Mutating an antibody Fv against a Pedobacter acyl carrier protein

The starting design was an antibody Fv set against a largely helical surface of an acyl carrier protein from Pedobacter.

Target sequence: MNINQSEVLQIIATALECEPASLNLDSALGQHYNWDSFGHLSIMVALENKYNIEISEENIVKLQSVNDILNFISSQ

Starting Fv: VH: QVQLQESGPGLVKPSQTLSLSCTVSGGSLSDFRDIWSWIRQYPGKGLEWIGYIFFFWPPEYNPSLKSRITISQHTSENQFSLKLNSVTVADTAVYYCARFSLTTVTVTRTTIWGQGTMVTVSS VL: QSVLTQPPSASGSPGQSVTISCTGTSSKVGFANRVSWYQHHPGKAPKLIISENGKRASGVPDRFSGSKSGNTASLTVSGLQAEDEAEYYCSSRSEDRDIVFGGGTKLTVL

Co-folded model of the target and the binder:
């Protein structure tokens, strides 16, 4: 799947209630102020809805960074 | 249709442990998109969040109560529980269990509450 | 950590509109707390009226509406009816990961 990186960053920023400019490829669960477990699940639900996909419990634990998320979505 | 029902003793003596269960029917505890919560309401006061749990993460507790709380899932019985240690008269309240939907784009699930159970802490 | 402040009471006559405010502090960039609204009739379970994104919950009449500006959320009940007499609570999450409730507003229909 061809993925617009800025679109994914915007989805993540909206879910975390942060500025998109505060995010980069290395931004991750527990390493960004708003990226806690609640924020992480908000991201996962937002991605499922946007891309009409189902993210497994296993992948939720594995998809910790912006880069992990981008790679996962493009592989779908 | 998902329904929640609290159960447990209505009367607890000071210094004892309050134990409550929430039975979920018509739905599953194993959906990570839902948050399973305990909330209480003091007589004549507003609601206070106690804590919540979701399927694969440790529970989160209200910091003011954290040292006394344990929230647990009992997936085989489709229940989750609250234990509150060392109760006092100040813990007298109506206790609710609830399911809150987790979403940032749209609310796709309703928030569902149990009917509540009155717990009195008295000698 | 935030506190959600509501007026303790509100009132209106049948057919009028009443607005209940919920004011908090924000620890998040550019946005106030995401706020949901609950209706609570004594002896019954609290009922979600307005979700955190401002949408009415299923089965809620369109005379209930929510809005938010800055750190203040508002619930408006138009066309007041006797059954609207209840306690109304705002709630927020994502602040320090806690779920927080306002103190509640007793709405009286005169």
């Amino acid at each position: 799947m061809n993925i617009n990186q800025s679109e994914v960053l915007q989805i993540i920023a909206t879910a975390l209630e942060c500025e998109p400019a505060s995010l980069n490829l290395d931004s991750a669960l527990g390493q960004h102020y708003n990226w806690d477990s609640f924020g992480h699940l908000s991201i996962m639900v937002a991605l499922e809805n946007k891309y009409n996909i189902e993210i497994s419990e296993e992948n939720i634990v594995k998809l910790q960074s912006v880069n992990d998320i981008l790679n996962f979505i493009s592989s779908q | 249709q998902v329904q929640l029902q609290e159960s447990g003793p209505g009367l607890v003596k000071p210094s004892q442990t309050l134990s409550l269960s929430c039975t979920v029917s018509g739905g599953s505890l194993s959906d990570f998109r839902d948050i399973w919560s305990w909330i209480r309401q003091y007589p004549g006061k507003g609601l206070e969040w106690i804590g919540y749990i979701f399927f694969f993460w440790p529970p989160e507790y209200n910091p003011s109560l954290k040292s006394r709380i344990t929230i647990s899932q009992h997936t085989s019985e489709n229940q989750f529980s609250l234990k509150l240690n060392s109760v006092t008269v100040a813990d007298t309240a109506v206790y609710y269990c609830a399911r809150f939907s987790l979403t940032t784009v749209t609310v796709t699930r309703t928030t569902i509450w149990g009917q509540g159970t009155m717990v009195t802490v008295s000698s | 950590q935030s506190v959600l402040t509501q007026p303790p009471s509100a009132s209106g006559s049948p057919g009028q509109s009443v607005t209940i405010s919920c004011t908090g502090t924000s620890s998040k960039v550019g946005f106030a707390n995401r706020v949901s609204w609950y209706q609570h009739h004594p002896g019954k379970a609290p009922k979600l009226i307005i979700s955190e994104n401002g949408k009415r919950a299923s089965g809620v009449p369109d005379r209930f509406s929510g809005s938010k500006s800055g750190n203040t959320a508002s619930l408006t009940v138009s066309g007041l009816q006797a059954e609207d007499e209840a306690e109304y609570y705002c709630s927020s999450r994502s602040e320090d990961r806690d779920i927080v409730f306002g103190g509640g507003t007793k709405l009286t229909v005169l």

Numbering is sequential along each chain, and antibody residues are marked heavy or light. Heavy Phe32, Ile35, Phe54 and Leu102, with light Arg93, covered the target's hydrophobic Phe38, Leu41 and Ile60. Heavy Phe55, Phe56 and Trp57 reached target Glu57, Ile60, Val61 and Ser37. Heavy Arg33, light Arg34 and light Arg97 formed salt bridges with target Glu48, Glu17 and Asp36, respectively.

All structures and outcomes here were computed, and none was measured. Each mutant was compared with the template, the best design up to that point.

1. Light R34Q/S94D/R97Y lowered the predicted affinity. Light Arg34 in CDR-L1 and Arg97 in CDR-L3 had paired with target Glu17 and Asp36, while light Ser94 had no steady contact. Removing positive charge and adding an acid may have suited this acidic surface poorly, but the mutant could not be placed reliably, and no single mutation could be blamed.

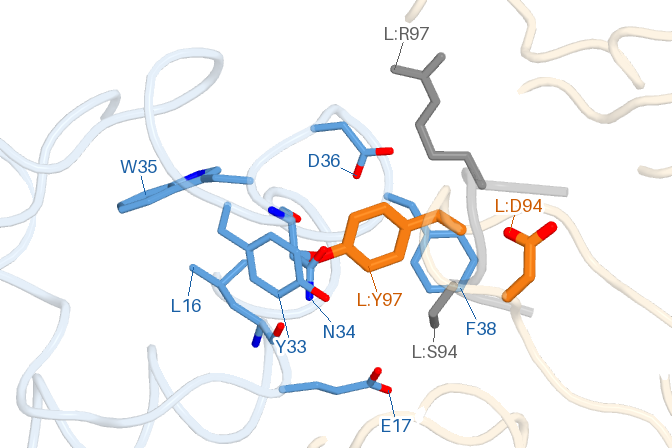
Light R97Y and S94D near target Asn34, Asp36 and Phe38, with old side chains gray, new ones orange and target residues blue. Throughout, dashed lines are the polar contacts of just the one model drawn; the description keeps to bonds found in a majority of the models.

2. With heavy I35Q/F55W and light R34Y, the template remained the better predicted binder. Heavy Ile35 had rested on target Phe38 and heavy Phe55 on Glu57, while light Arg34 had bonded to Glu17 and the Ala15 backbone. A polar glutamine beside Phe38 was one plausible cost, though the mutant's position was too uncertain to tell.

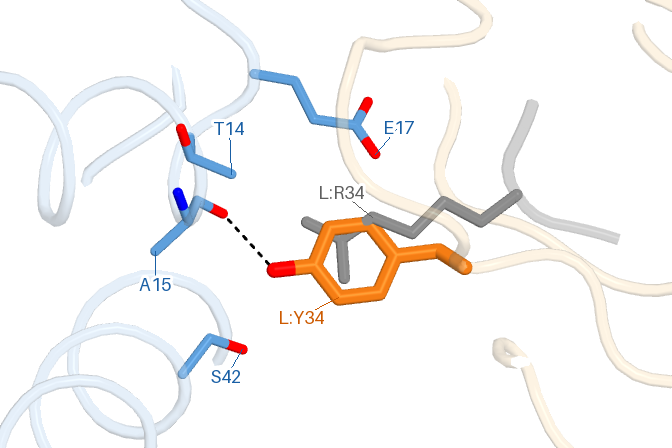
Light R34Y beside target Thr14, Ala15 and Glu17.

3. Light R97S made for a roughly unchanged binder in the prediction. Serine could not replace the salt bridge to target Asp36, so that pairing seemed dispensable, although no dependable pose emerged to confirm it.

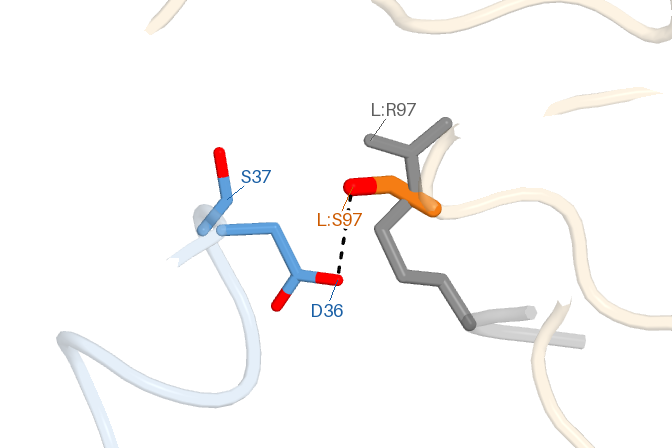
Light R97S near target Asp36 and Ser37.

4. Heavy F32W raised the predicted affinity greatly and became the template. In CDR-H1, phenylalanine had touched target Leu41 and Ile60. Tryptophan kept both, extended to Met44, Val45, Glu48 and Glu57, and hydrogen-bonded to the Ile55 backbone. The indole probably filled this site between helices more completely, while offering a hydrogen-bond donor that phenylalanine lacks. Elsewhere, heavy Glu60 gained a hydrogen bond to target Ser37, and light Arg34 one to the Thr14 backbone.

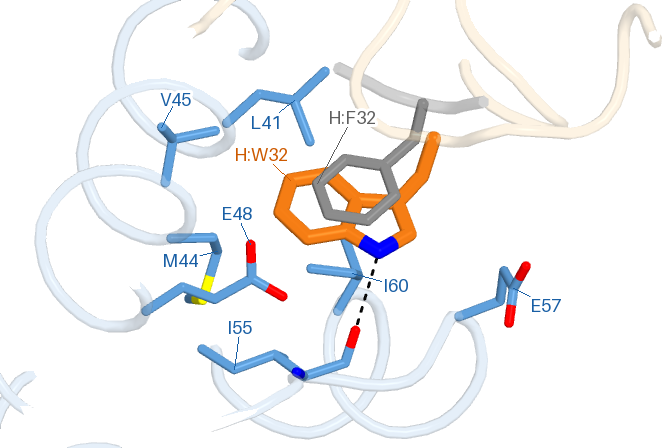
Heavy F32W among target Leu41, Met44, Val45, Ile55 and Ile60.

5. The heavy W32K mutant was predicted to bind less tightly than the template. Lysine kept a hydrogen bond to the target Ile55 backbone and found a salt bridge with Glu54, but it left Leu41, Met44, Val45 and Ile60, and the Fv shifted. An ion pair apparently could not repay the lost hydrophobic burial.

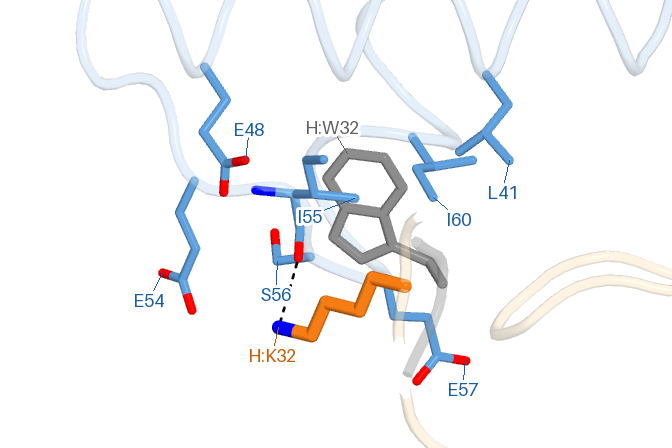
Heavy W32K with target Leu41, Glu54, Ile55 and Ile60.

6. The modelled complex with light G30I was about as tight as the template's. The CDR-L1 glycine had only grazed target Glu17, and isoleucine found no lasting partner. A new salt bridge from light Arg93 to target Asp36 brought no evident gain.

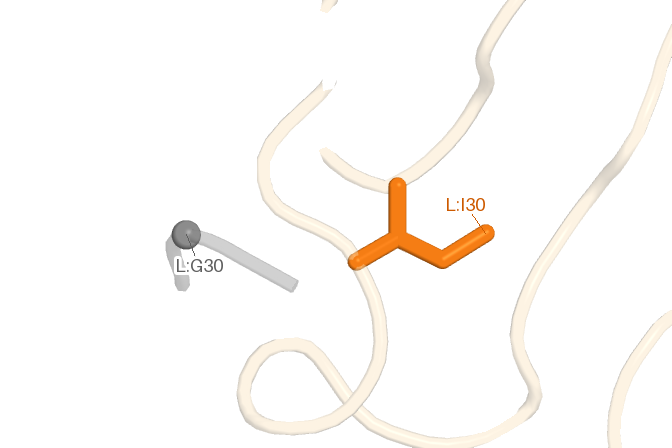
Light G30I, with the old binder laid onto the new pose and no target residue close enough to draw.

7. Heavy F55Y/E60K with light R34D maintained the predicted affinity. Heavy Tyr55 sat more fully against target Glu57. Heavy Lys60 removed a like-charge approach to target Asp36 but gave up the hydrogen bond to Ser37, and light Asp34 lost the arginine's hold on Thr14, Ala15 and Glu17. Either these contacts mattered little or the effects cancelled, and the template stayed.

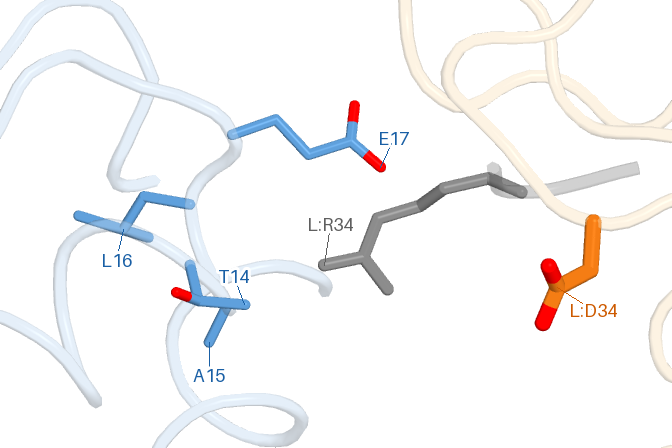
Light R34D beside target Thr14, Ala15 and Glu17.

8. Heavy R33Y left the template far ahead in predicted binding. This CDR-H1 arginine, next to heavy Trp32, had formed a salt bridge with target Glu48, which neutral tyrosine could not reproduce. The pairing probably helped anchor the loop, but without a reliable pose a poor fit of the ring could not be excluded.

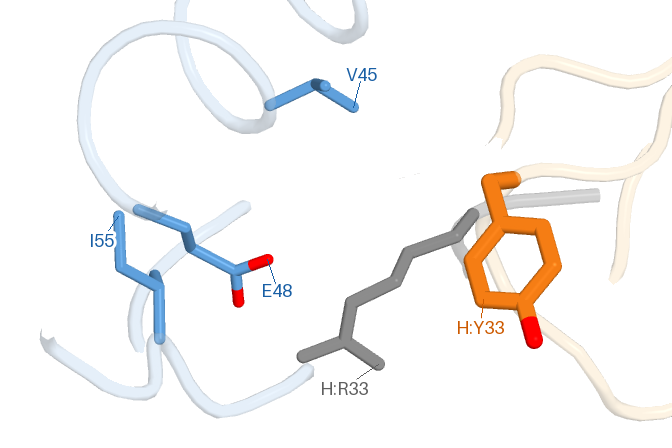
Heavy R33Y near target Val45, Glu48 and Ile55.

9. Heavy W57L made for a better predicted binder and was carried forward. In CDR-H2, tryptophan had leaned on target Leu29, His40 and Ile60. Leucine gave up Leu29, kept the others and added Ser37 and Leu41. The heavy Pro58 backbone now hydrogen-bonded to target Ser37, and heavy Glu60 switched to that serine's backbone. The smaller side chain seemed to let the loop settle against the start of the helix.

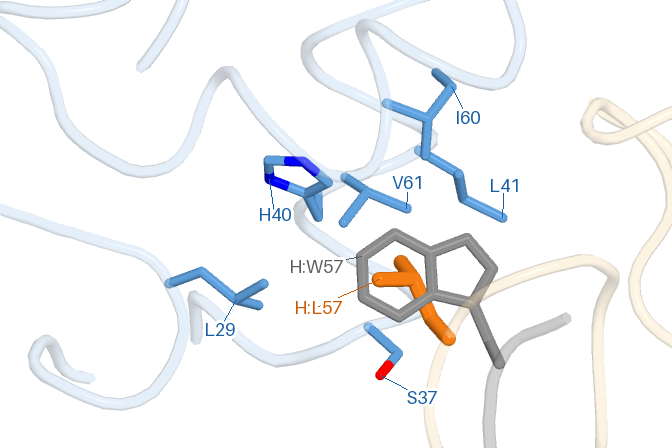
Heavy W57L among target Ser37, His40, Leu41 and Ile60.

10. Heavy F54L lowered the computed affinity sharply. The CDR-H2 ring had covered target Ser37 and Leu41, whereas leucine reached only Phe38. Heavy Leu57 lost target His40, and heavy Pro58 and Glu60 lost their hydrogen bonds to Ser37. The phenylalanine therefore appeared to support the seating of the whole loop.

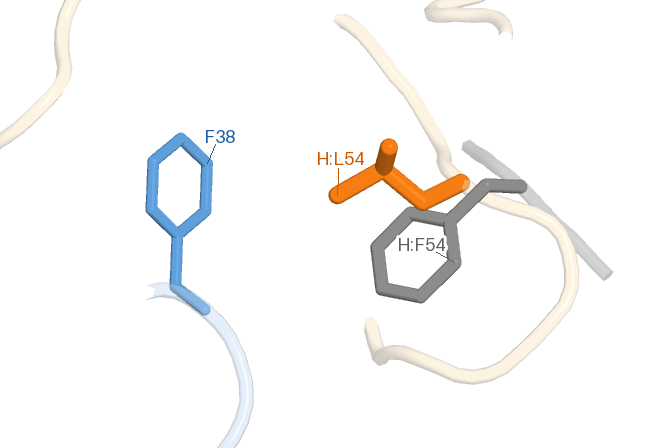
Heavy F54L by target Phe38, with the old binder laid onto the new pose.

11. Heavy T103I/V105N with light F31N was expected to bind about as tightly as the template. Both CDR-H3 positions merely skimmed the target around Val45 and Asn49, before and after. Light Asn31 lost the phenylalanine's contact with target Glu17, at no apparent net cost.

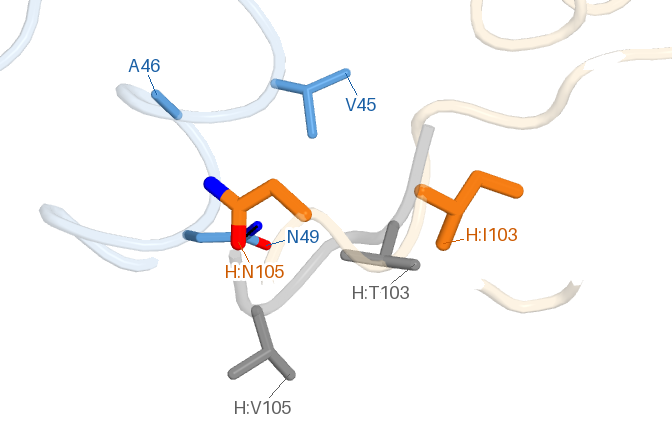
Heavy V105N and T103I near target Val45, Ala46 and Asn49, with the old binder laid onto the new pose.

12. The predicted complex with light R34T held about as well as the template's. Arginine in this template lay against target Glu17 without a salt bridge, and threonine did likewise, suggesting that the charge contributed little. Heavy Trp32 slipped off target Glu57 and heavy Leu57 off His40, with no clear penalty.

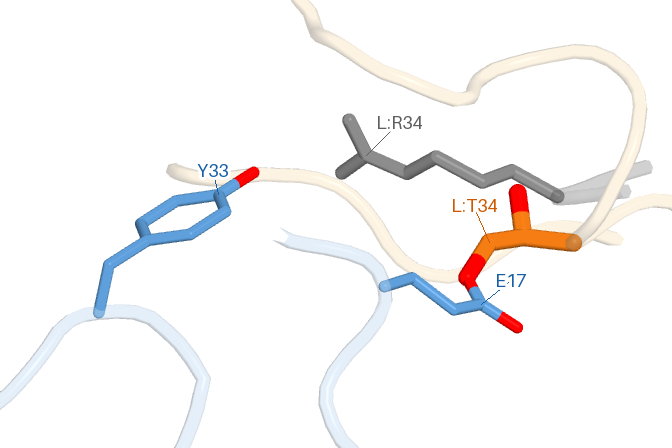
Light R34T near target Glu17 and Tyr33.

13. Heavy T104L left the predicted affinity essentially unchanged. This CDR-H3 threonine had brushed target Val45 and Asn49, and leucine brushed only Asn49. The position was probably too peripheral to bury a larger hydrophobic group.

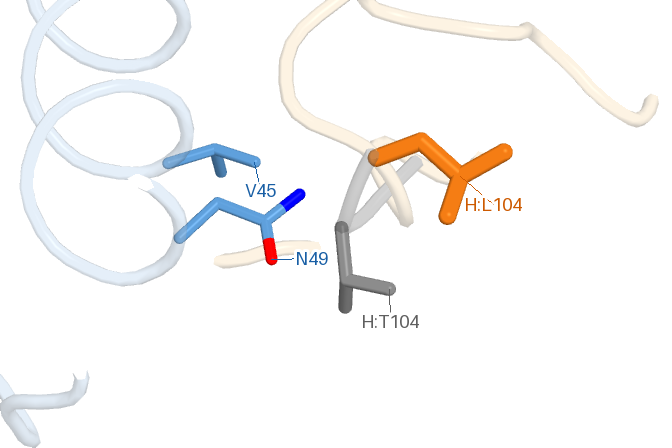
Heavy T104L near target Val45 and Asn49.

14. Heavy I35F with light R34M/R97S roughly matched the template in predicted binding. Heavy Phe35 kept the isoleucine's contact with target Phe38, but heavy Tyr52 lost its own. Light Met34 scarcely reached target Glu17, while light Ser97 hydrogen-bonded to Asn34 and Asp36, against which arginine had rested. These looked like even exchanges, and none was kept.

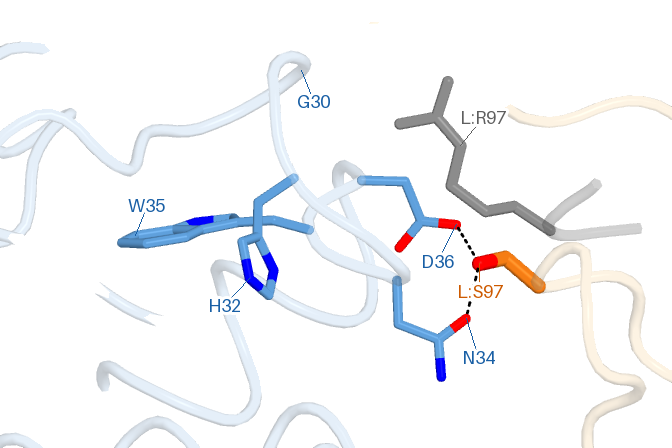
Light R97S beside target Asn34 and Asp36.

15. Heavy E60I made for a binder of similar predicted strength. The CDR-H2 glutamate had sat close to target Asp36, a like charge, while hydrogen-bonding to the Ser37 backbone. Isoleucine lay against Asp36 and Phe38 instead. Relief of repulsion and new packing may have balanced the lost bond.

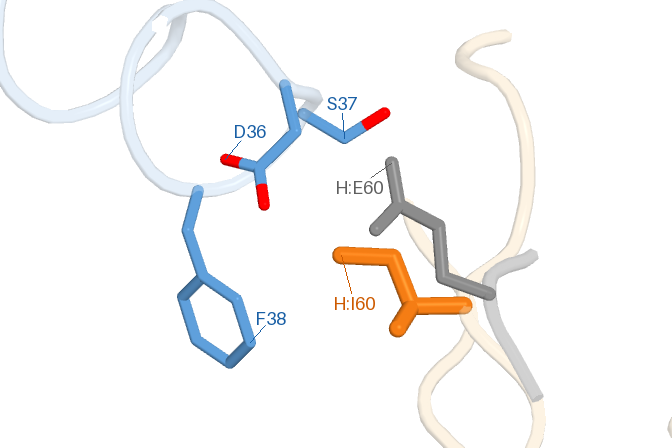
Heavy E60I with target Asp36, Ser37 and Phe38.

16. Heavy W32L with light F31Q/R34W reduced the predicted affinity by a wide margin. Heavy Leu32 touched target Ile55, Ser56, Glu57 and Ile60, but lost Leu41, Met44, Val45, Glu48 and the backbone hydrogen bond. Heavy Pro58 also let go of target Ser37. Light Gln31 left target Glu17, while light Trp34 stayed against it. Since both light positions had tolerated other substitutions, the missing heavy tryptophan was the likeliest cause, though it was not isolated.

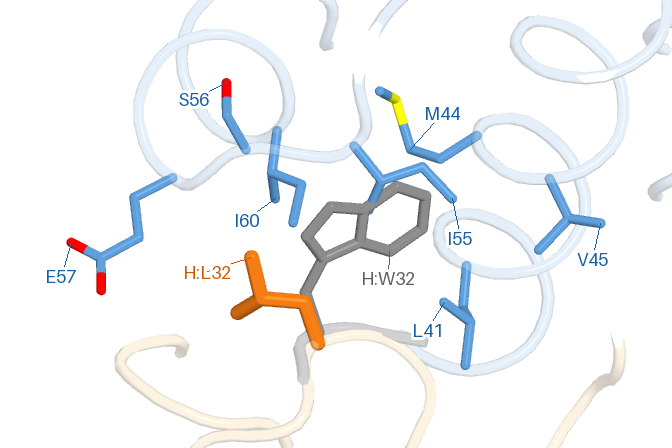
Heavy W32L with target Leu41, Met44, Val45, Ile55 and Ile60.

17. The heavy W32M/Y52M/V107I mutant was predicted to bind less tightly than the template. Heavy Met32 made the same reduced contacts as leucine had. Heavy Met52 kept the tyrosine's contact with target Phe38, and heavy Ile107 lost the valine's faint touch on Ala15 and Ser42. The Fv shifted, pulling heavy Leu57 and Pro58 off target Ser37. A flexible side chain seemed a poor substitute for the indole, although the other mutations may have contributed.

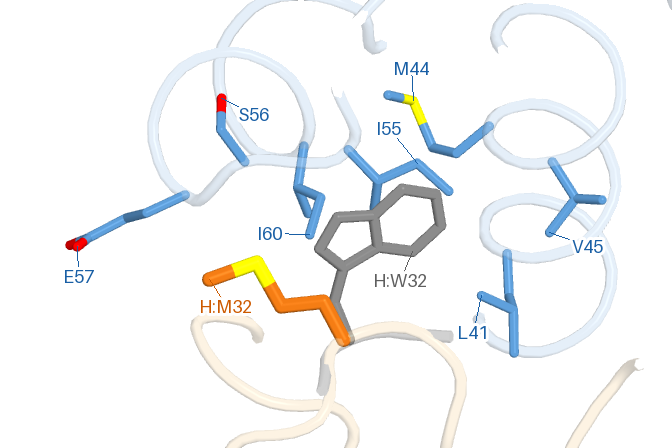
Heavy W32M with target Leu41, Met44, Val45, Ile55 and Ile60.

18. The modelled complex with heavy F56I and light R93Q/R97H was tighter than the template's, and all three mutations were kept. Heavy Ile56 traded the phenylalanine's contact with target Glu57 for Val61, a more natural partner for an aliphatic group. Light Gln93 stayed on target Phe38. Light His97 retained Asn34 and Asp36, added Phe38 and hydrogen-bonded to Asp36, while the light Glu95 backbone gained a hydrogen bond to target Asn34. Closer seating of CDR-L3 was a plausible explanation, but the credit could not be divided.

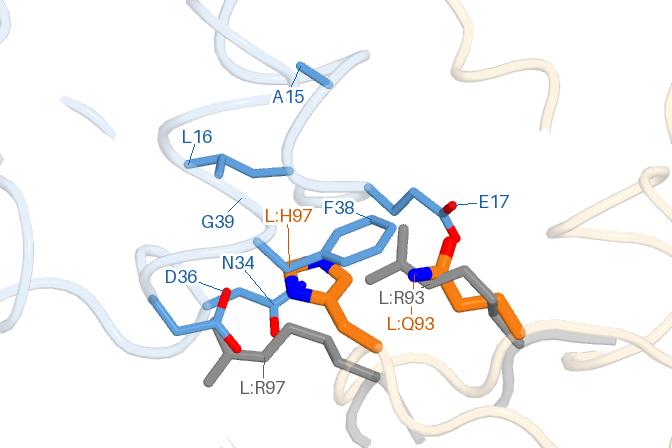
Light R97H and R93Q near target Asn34, Asp36 and Phe38, with the old binder laid onto the new pose.

The best design overall carried heavy F32W/F56I/W57L and light R93Q/R97H. It was predicted to bind far better than the start, with moderate confidence in the modelled interface.

Final Fv: VH: QVQLQESGPGLVKPSQTLSLSCTVSGGSLSDWRDIWSWIRQYPGKGLEWIGYIFFILPPEYNPSLKSRITISQHTSENQFSLKLNSVTVADTAVYYCARFSLTTVTVTRTTIWGQGTMVTVSS VL: QSVLTQPPSASGSPGQSVTISCTGTSSKVGFANRVSWYQHHPGKAPKLIISENGKRASGVPDRFSGSKSGNTASLTVSGLQAEDEAEYYCSSQSEDHDIVFGGGTKLTVL

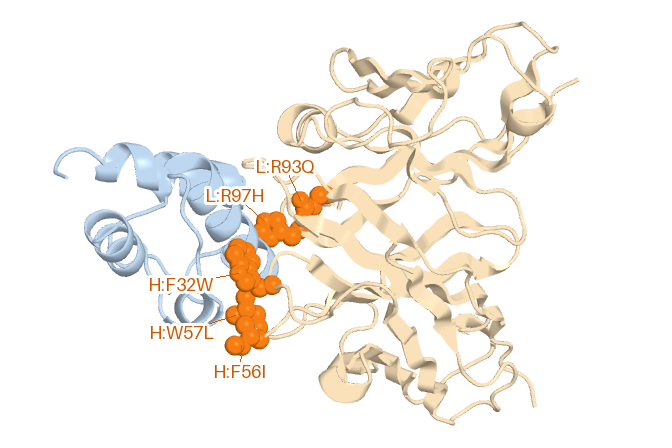
The final complex, with the target pale blue, the binder pale orange and side chains that differ from the start as orange spheres.

The predictions favored a binder that filled the hydrophobic site formed by target Leu41, Met44, Val45 and Ile60 with tryptophan at heavy 32, hydrogen-bonded to the Ile55 backbone. Beside it, they favored arginine at heavy 33 to pair with target Glu48. In CDR-H2 they preferred phenylalanine at heavy 54 and the smaller leucine at heavy 57, both against target Ser37 and Leu41. Isoleucine at heavy 56, glutamine at light 93 and histidine at light 97 were favored as a set, contacting target Val61, Phe38 and Asp36.

The changes to avoid, on these predictions, were lysine and probably aliphatic residues at heavy 32, tyrosine at heavy 33 and leucine at heavy 54. Mutations at light 30, 31 and 34 and at heavy 60 and 103 to 105 offered no evident gain. Although the target surface was acidic, the computed improvements came with closer packing and hydrogen bonds, and none required added positive charge.